# Side-chain changes in an antibody Fv against a Pontibacterium protein

The antibody Fv covered a surface of helices and loops on a putative gamma-glutamylcyclotransferase from Pontibacterium, where aromatic side chains lay among charged ones. All structures and effects reported here came from computational prediction and may differ from real binding.

Target sequence: MQNFLFCYGTLMVPEIINRVTQRSIQPGTPAKLQNFGCFKVRQQTFPGIRPANGKTTYGMLYQELTTADIEHLDRYEGYLYSRERVRVSAPTNDHTAWCYLIKPEYYPELLSDMWDYQHFLNVDLANFNRR

Starting Fv: VH: DVQLQESGPSLVKPSQTLSLTCSVTGDSIILYDWSWIRKFPGNRLEYMGYVFRGGSVRYNPSLKSRISITRDTSKNQYYLDLNSVTTEDTATYYCANGPSYYWGQGTLVTVSA VL: DIVLTQSPATLSVTPGNSVSLSCRASQSIYISLHWYQQKSHESPRLLIKAASISLSGIPSRFSGSGSGTDFTLSINSVETEDFGMYFCQQVLLSRMTFGGGTKLEIK

Co-folded model of the target and the binder:
């Protein structure tokens, strides 16, 4: 059984996901997750997603992840998230994929503002690498 | 794999600040969340605080006025400062990654006059 | 806070026998519970995550079960290296709390 992972945040940066999995994984392909919103997390630079009718979250779909890759990713994700199965749309087909969702008890940590990936790349990632 | 090592004083006087360092090897601290946990005499564990990979912090409310967690990404280290210590702060202090898959060896800190 | 009560506080066992360790939560935490082992002079080691999922490298004699408020760590055919402290931790809420521990010792 293949493990697919849908990423919408920091793991969309290839050098980050490769370091976390400790190998060069297959490049991700663009994908979207319908009826989920990708929001800013209070006082954080990373995002969180939760169900939100009418919203679409865009991200990257990674495939052929091993059990070891999933364990490394679980170690990477903090306590705000749980790993769940979701249905994502890719250009060629729909897939069931793992995704790290904000736990329901932490929904109050999400702001109404959508998370801005380009801002993360241009501002936060540079500071992240300098620190 | 990631390895963590605590360092700092083993004896601190009451009312002083307890300052500990966690040195991380095997990967960059900017990729993970990190935490401090302590174990009191009698085997009670307490989660002290959490620093997210972006640098923001969350503290156990019981410590909120006394605790500070910071990091120095150039040294690949993160730090615990606990102000105004009393003898009740005597414990073994551990650094760990956020979800506590990796733990340091622990360092015993005794608070006594 | 969610209080985790571990029982018994001490469990004496002859190697080769099987044991069960209990962790009870003051309110439902679904399956958001981890089990750790801590041997003398060592750091805690994560054995079981999400109540029942063993980490790779953990001996198959360790297993976890339960959901809601009642959780069990089972050790089939205890070996001499298994003696030490066992802690449960709830990871559902922002203040992650630990149980008081069970000491597993040689009978």
């Amino acid at each position: 059984m293949q493990n697919f992972l849908f990423c919408y945040g920091t793991l969309m940066v290839p050098e980050i996901i490769n370091r976390v999995t400790q190998r060069s994984i297959q490049p991700g392909t663009p994908a979207k997750l319908q009826n989920f919103g990708c929001f800013k997390v209070r006082q954080q630079t990373f995002p969180g997603i939760r169900p939100a009718n009418g919203k679409t979250t865009y991200g990257m779909l990674y495939q052929e992840l091993t059990t070891a890759d999933i364990e490394h990713l679980d170690r990477y994700e903090g306590y705000l998230y749980s790993r769940e199965r979701v249905r994502v749309s890719a250009p060629t087909n729909d897939h069931t994929a793992w995704c790290y969702l904000i736990k329901p008890e932490y929904y109050p940590e999400l702001l109404s503002d959508m998370w801005d990936y380009q801002h993360f790349l241009n501002v936060d990632l540079a500071n992240f690498n300098r620190r | 794999d990631v390895q963590l090592q605590e360092s700092g004083p083993s004896l601190v006087k009451p009312s002083q600040t307890l300052s500990l360092t966690c040195s991380v090897t095997g990967d960059s601290i900017i990729l993970y969340d990190w935490s401090w946990i302590r174990k009191f005499p009698g085997n009670r564990l307490e989660y002290m605080g959490y620093v997210f990979r972006g640098g923001s912090v969350r503290y156990n409310p019981s410590l909120k006025s006394r605790i500070s967690i910071t990091r120095d990404t150039s040294k690949n280290q993160y730090y615990l400062d606990l102000n105004s210590v009393t003898t009740e702060d005597t414990a073994t202090y551990y650094c760990a990654n956020g979800p506590s898959y990796y733990w340091g060896q622990g360092t015993l800190v005794t608070v006594s006059a | 806070d969610i209080v985790l009560t571990q029982s018994p506080a001490t469990l004496s066992v002859t190697p080769g026998n099987s044991v069960s360790l209990s962790c009870r939560a003051s309110q439902s935490i679904y399956i958001s519970l981890h089990w750790y082992q801590q041997k003398s002079h060592e750091s805690p080691r994560l054995l079981i995550k999400a109540a029942s999922i063993s980490l790779s490298g953990i001996p198959s004699r360790f297993s976890g079960s339960g959901s809601g408020t009642d959780f069990t760590l089972s050790i089939n055919s205890v070996e001499t290296e298994d003696f030490g402290m066992y802690f449960c931790q709830q990871v559902l809420l922002s203040r992650m709390t630990f149980g008081g521990g069970t000491k597993l010792e040689i009978k």

Binder residues are marked HC (heavy chain) or LC (light chain) and numbered sequentially along each chain, and unmarked residues belong to the target. Each variant was compared with its parent, the best design at that point, and a change was carried forward only if it improved on that parent.

## HC Y102R

The predicted affinity conferred by HC Y102R trailed that of the parent. In CDR-H3, HC Tyr102 had rested against Arg75 and hydrogen-bonded to it, whereas the arginine found no lasting partner. The binder shifted and lost CDR-H1 contacts with Arg19 and Phe128. Replacing a ring with a positive charge near Arg75 was the likely cause.

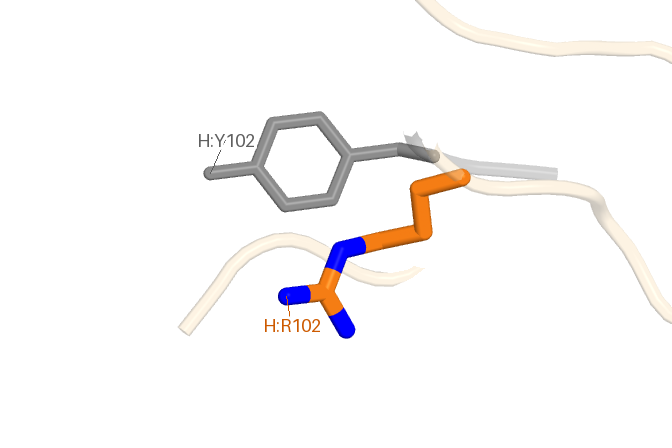
HC Y102R, with the old binder laid onto the new pose, the old side chain gray and the new one orange; target residues, blue in other close-ups, are too distant to appear. Dashes in these pictures mark polar contacts in a single prediction; a bond that most other predictions lack is treated as absent in the text.

## HC G55D

For binding to the target, HC G55D was predicted to be strongly detrimental. HC Gly55 in CDR-H2 had made no persistent contact, yet the variant could not be placed reliably on the target. Contacts did not explain this, although the loop may need glycine's small size or backbone freedom.

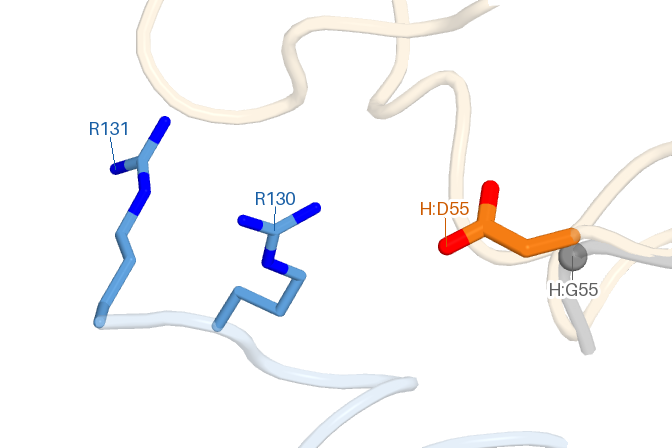
HC G55D with target Arg130 and Arg131.

## HC L31V

Modelled affinity after HC L31V stood far below that of the parent. HC Leu31 in CDR-H1 had lain against Arg19 and Phe128, and with valine the binding orientation became uncertain. The shorter, beta-branched side chain may have been unable to span these residues.

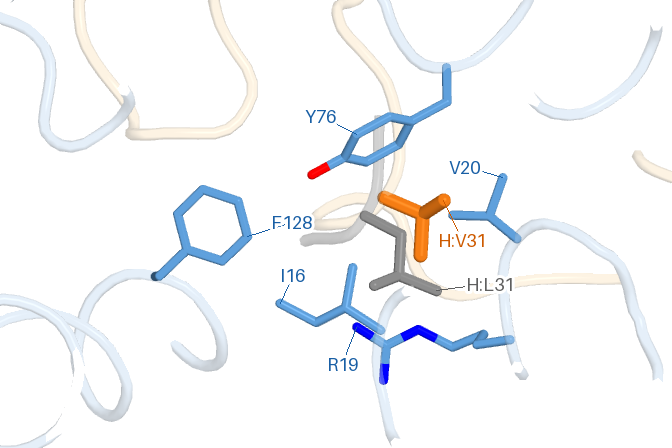
HC L31V with target Ile16, Arg19, Val20, Tyr76 and Phe128.

## HC G54Q

The affinity expected from HC G54Q fell short of the parent's. Where HC Gly54 in CDR-H2 had lacked a stable partner, glutamine hydrogen-bonded to Gln44 and touched Phe46. However, HC Leu31 lost Phe128 and LC Leu92 lost Glu105, suggesting that the local gain cost more elsewhere.

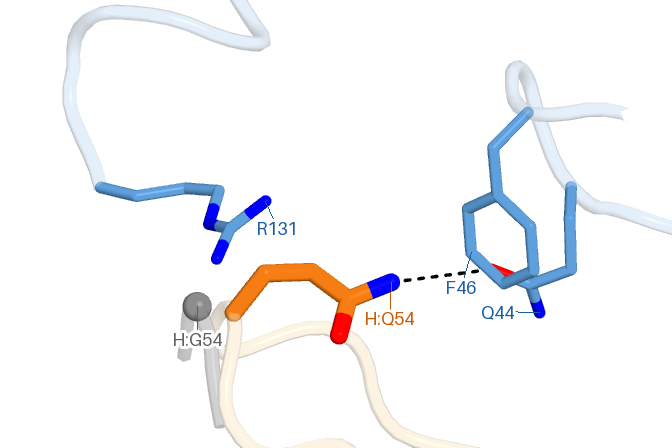
HC G54Q with target Gln44, Phe46 and Arg131, the old binder laid onto the new pose.

## HC Y101Q

HC Y101Q was highly detrimental to predicted binding. HC Tyr101 in CDR-H3 had covered Asp74 and Arg75, and no dependable complex emerged with glutamine. A flexible amide probably could not replace the broad face of the ring.

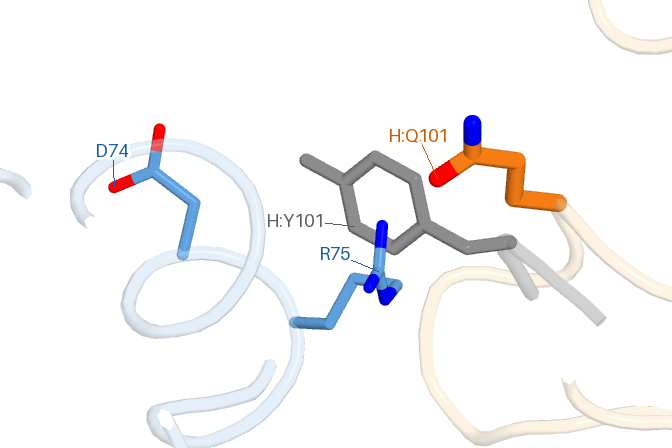
HC Y101Q with target Asp74 and Arg75.

## LC L92Y

Computed affinity after LC L92Y stood above that of the parent, and the change was carried forward. Like leucine, tyrosine at this CDR-L3 position leaned on Glu105 and hydrogen-bonded through its backbone to Tyr106. The unchanged contacts left the gain unexplained, though the ring may cover Glu105 more fully.

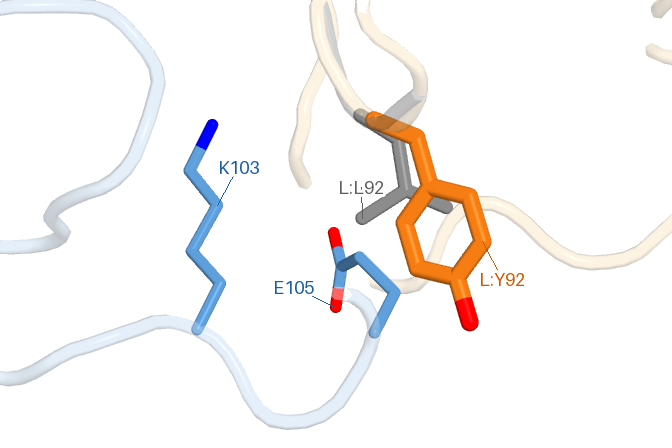
LC L92Y with target Lys103 and Glu105.

## HC Y32K

The predicted affinity with HC Y32K lagged far behind the parent's. HC Tyr32 in CDR-H1 had sat against Arg75 and Tyr76, while the lysine variant had no well-defined placement. Loss of aromatic packing and repulsion from Arg75 may both have contributed.

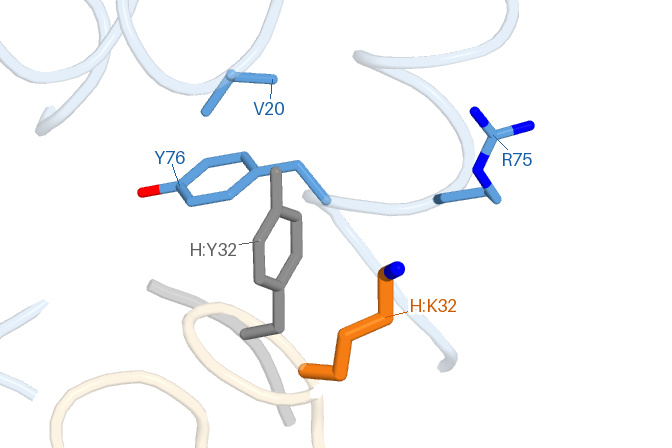
HC Y32K with target Val20, Arg75 and Tyr76.

## HC P99N

For modelled binding, HC P99N was essentially neutral, and the parent was retained. Asparagine preserved the CDR-H3 proline's contact with Arg75 and added hydrogen bonds to the backbone of Asp74, Arg75 and Glu77. LC Val91, however, lost its backbone hydrogen bond to Lys103. That loss and the cost of stripping water from an amide may have cancelled the gain.

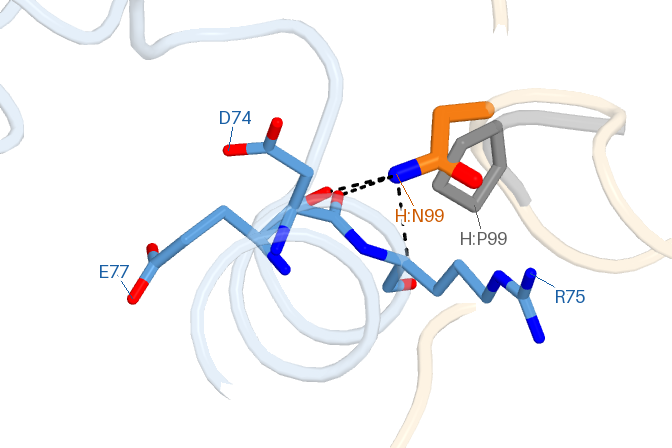
HC P99N with target Asp74, Arg75 and Glu77.

## HC Y102W

Expected affinity after HC Y102W was about level with the parent's, so tyrosine stayed. Tryptophan kept the packing against Arg75 but not the hydrogen bond. Elsewhere, HC Leu31 gained Val20 and Tyr76, and HC Tyr50 bonded to the Tyr79 backbone. Together with the arginine variant, this suggested that an aromatic face was the main need here.

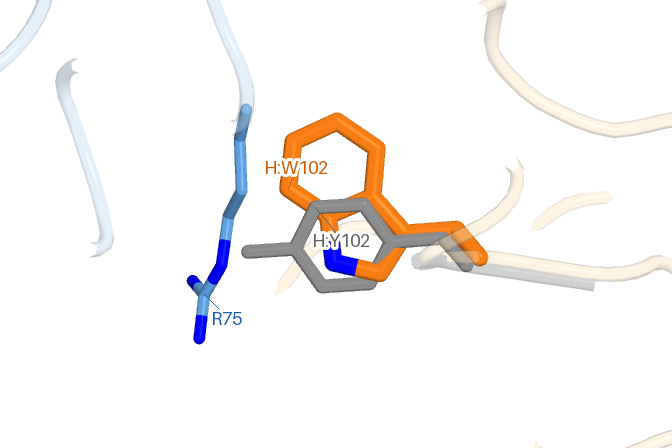
HC Y102W with target Arg75.

## LC M96R

The computed affinity conferred by LC M96R trailed the parent's by a wide margin. LC Met96 in CDR-L3 had contacted Tyr79, and arginine left the binding mode unresolved. A charge was probably hard to accommodate in this nonpolar contact.

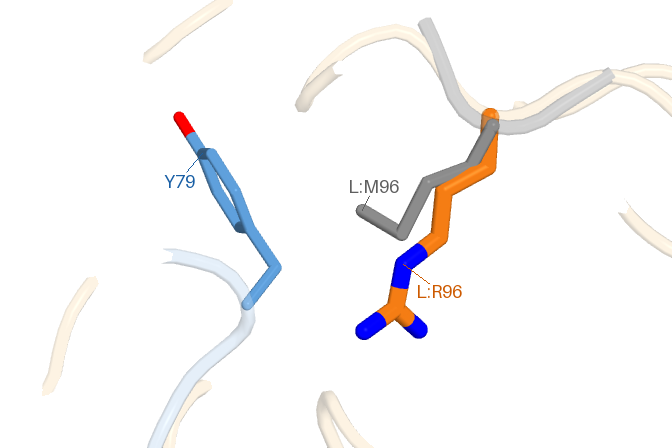
LC M96R with target Tyr79, the variant laid onto the earlier design's pose.

## LC S94I

LC S94I was predicted to be very harmful to binding. Isoleucine retained the CDR-L3 serine's contact with Tyr79 and its backbone hydrogen bond to Tyr106, and added packing against Tyr106. HC Pro99 lost Arg75, but the contacts did not readily account for so large a decline.

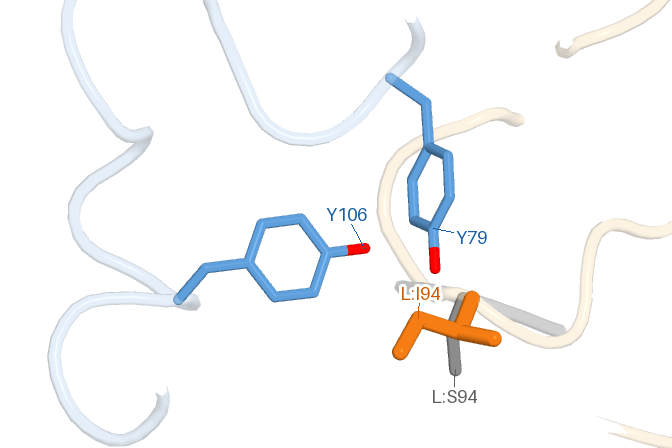
LC S94I with target Tyr79 and Tyr106.

## HC F52K

Modelled affinity after HC F52K fell far below that of the parent. HC Phe52 in CDR-H2 had nestled among Gln44, Phe46, Tyr79 and Leu80, but lysine lost Phe46 and only grazed the rest. Salt bridges rearranged elsewhere, apparently without compensating for a poor fit in this largely hydrophobic patch.

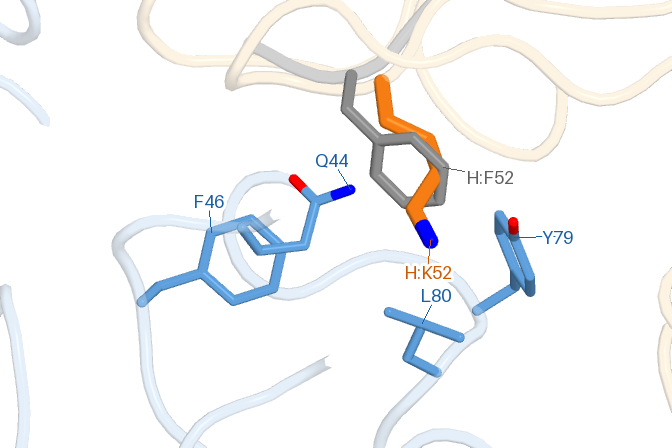
HC F52K with target Gln44, Phe46, Tyr79 and Leu80.

## HC I30A

The predicted affinity conferred by HC I30A exceeded that of the parent, and this variant became the new parent. HC Ile30 in CDR-H1 had pressed against Asn129, whereas alanine only brushed Asn127, Phe128 and Arg130. HC Ser28 gained a hydrogen bond to the Arg130 backbone, and HC Leu31 reached Tyr76. Removing bulk may have let the loop settle closer.

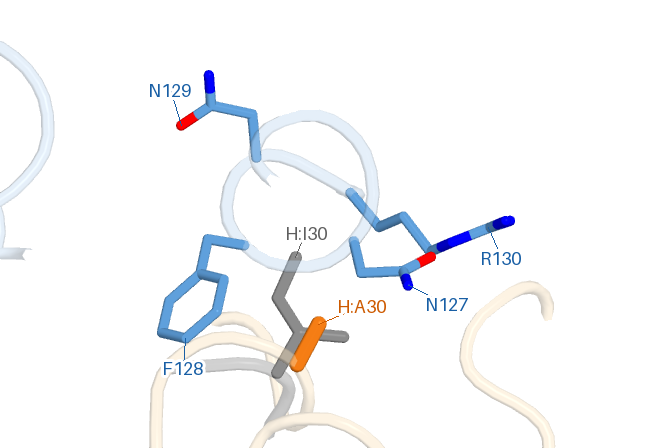
HC I30A with target Asn127, Phe128, Asn129 and Arg130.

## LC M96F

For computed binding, LC M96F was beneficial, and it was kept. Phenylalanine met Tyr79 as methionine had, plausibly with a better ring-to-ring fit and without the charge that arginine had brought. Contacts around Arg75 also changed: HC Asp27 moved its salt bridge there from Arg19, and HC Tyr32 gained packing and a hydrogen bond, while HC Pro99 lost its contact and HC Tyr102 its hydrogen bond.

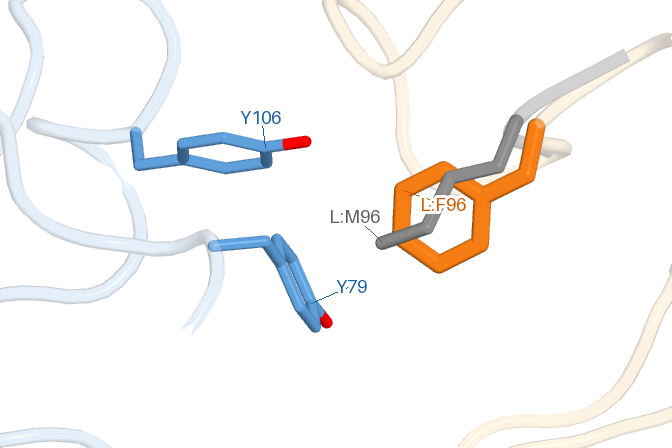
LC M96F with target Tyr79 and Tyr106.

## LC L93I

Predicted affinity after LC L93I stood roughly level with the parent's, and the change was not kept. Both side chains at this CDR-L3 position merely skimmed Tyr106, so their different branching probably mattered little.

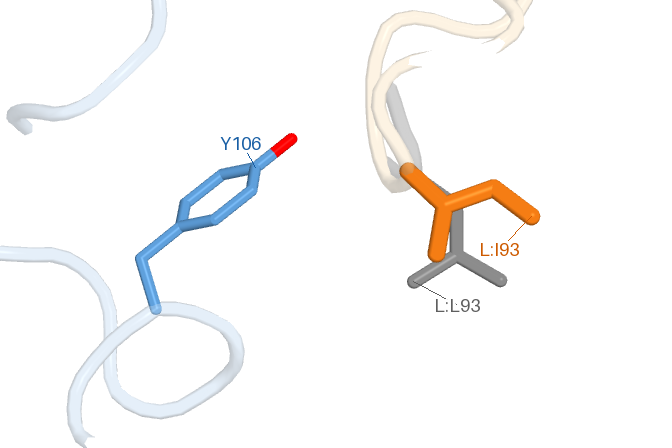
LC L93I with target Tyr106.

## HC F52H

The affinity expected from HC F52H was far behind that of the parent. Histidine held Phe46 and Leu80 but gave up the phenylalanine's contacts with Gln44 and Tyr79. The binder moved, bringing HC Asp33 and HC Tyr47 onto Tyr79 and breaking the bond between HC Ser28 and Arg130. Like lysine, this smaller ring was probably too polar for the patch.

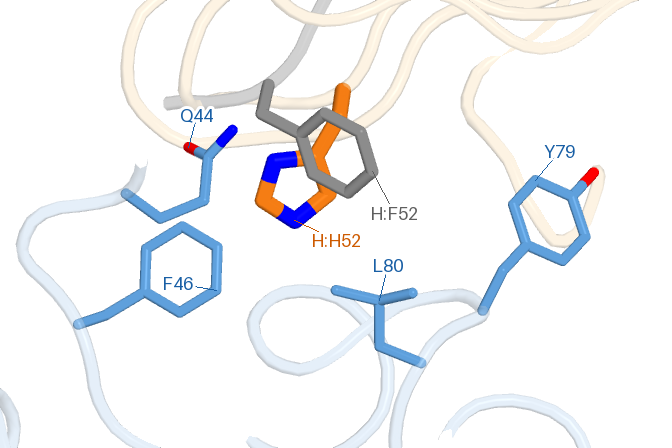
HC F52H with target Gln44, Phe46, Tyr79 and Leu80.

## HC I30A with LC L92Y/M96F

The best design combined HC I30A with LC L92Y/M96F. Its predicted binding was far better than that of the starting Fv, and its interface was modelled with confidence.

Final Fv: VH: DVQLQESGPSLVKPSQTLSLTCSVTGDSIALYDWSWIRKFPGNRLEYMGYVFRGGSVRYNPSLKSRISITRDTSKNQYYLDLNSVTTEDTATYYCANGPSYYWGQGTLVTVSA VL: DIVLTQSPATLSVTPGNSVSLSCRASQSIYISLHWYQQKSHESPRLLIKAASISLSGIPSRFSGSGSGTDFTLSINSVETEDFGMYFCQQVYLSRFTFGGGTKLEIK

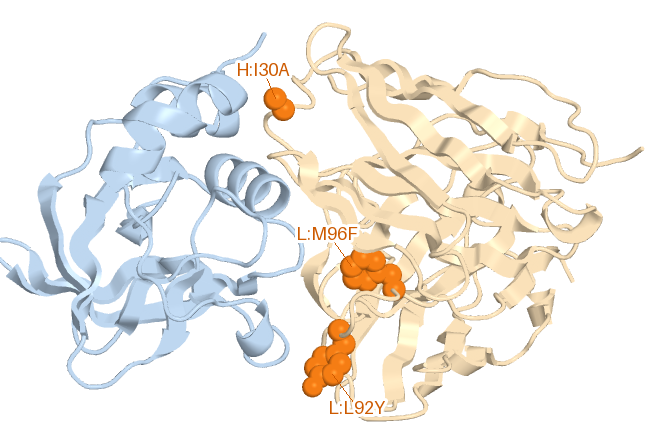
The final complex, with the target pale blue, the binder pale orange and the side chains of HC I30A and LC L92Y/M96F as orange spheres.

The predictions favored aromatic side chains at two main sites. At one, HC Phe52 met Gln44, Phe46, Tyr79 and Leu80, with HC Tyr50 and LC Phe96 also against Tyr79. At the other, HC Tyr32, HC Tyr101 and HC Tyr102 surrounded Arg75, and tryptophan served about as well at the last of these. Salt bridges from HC Asp27 to Arg75, HC Arg53 to Glu77, HC Arg58 to Glu109 and LC Lys49 to Asp74 accompanied this packing, although none was tested directly.

Around these sites, the predictions favored leucine at HC 31, tyrosine at LC 92 and small residues elsewhere: alanine at HC 30, glycine at HC 54 and HC 55, and serine at LC 94. They disfavored positive charges facing Arg75 or Tyr79, polar replacements for the interface rings, and the larger side chains tried at the small positions, even when these added contacts.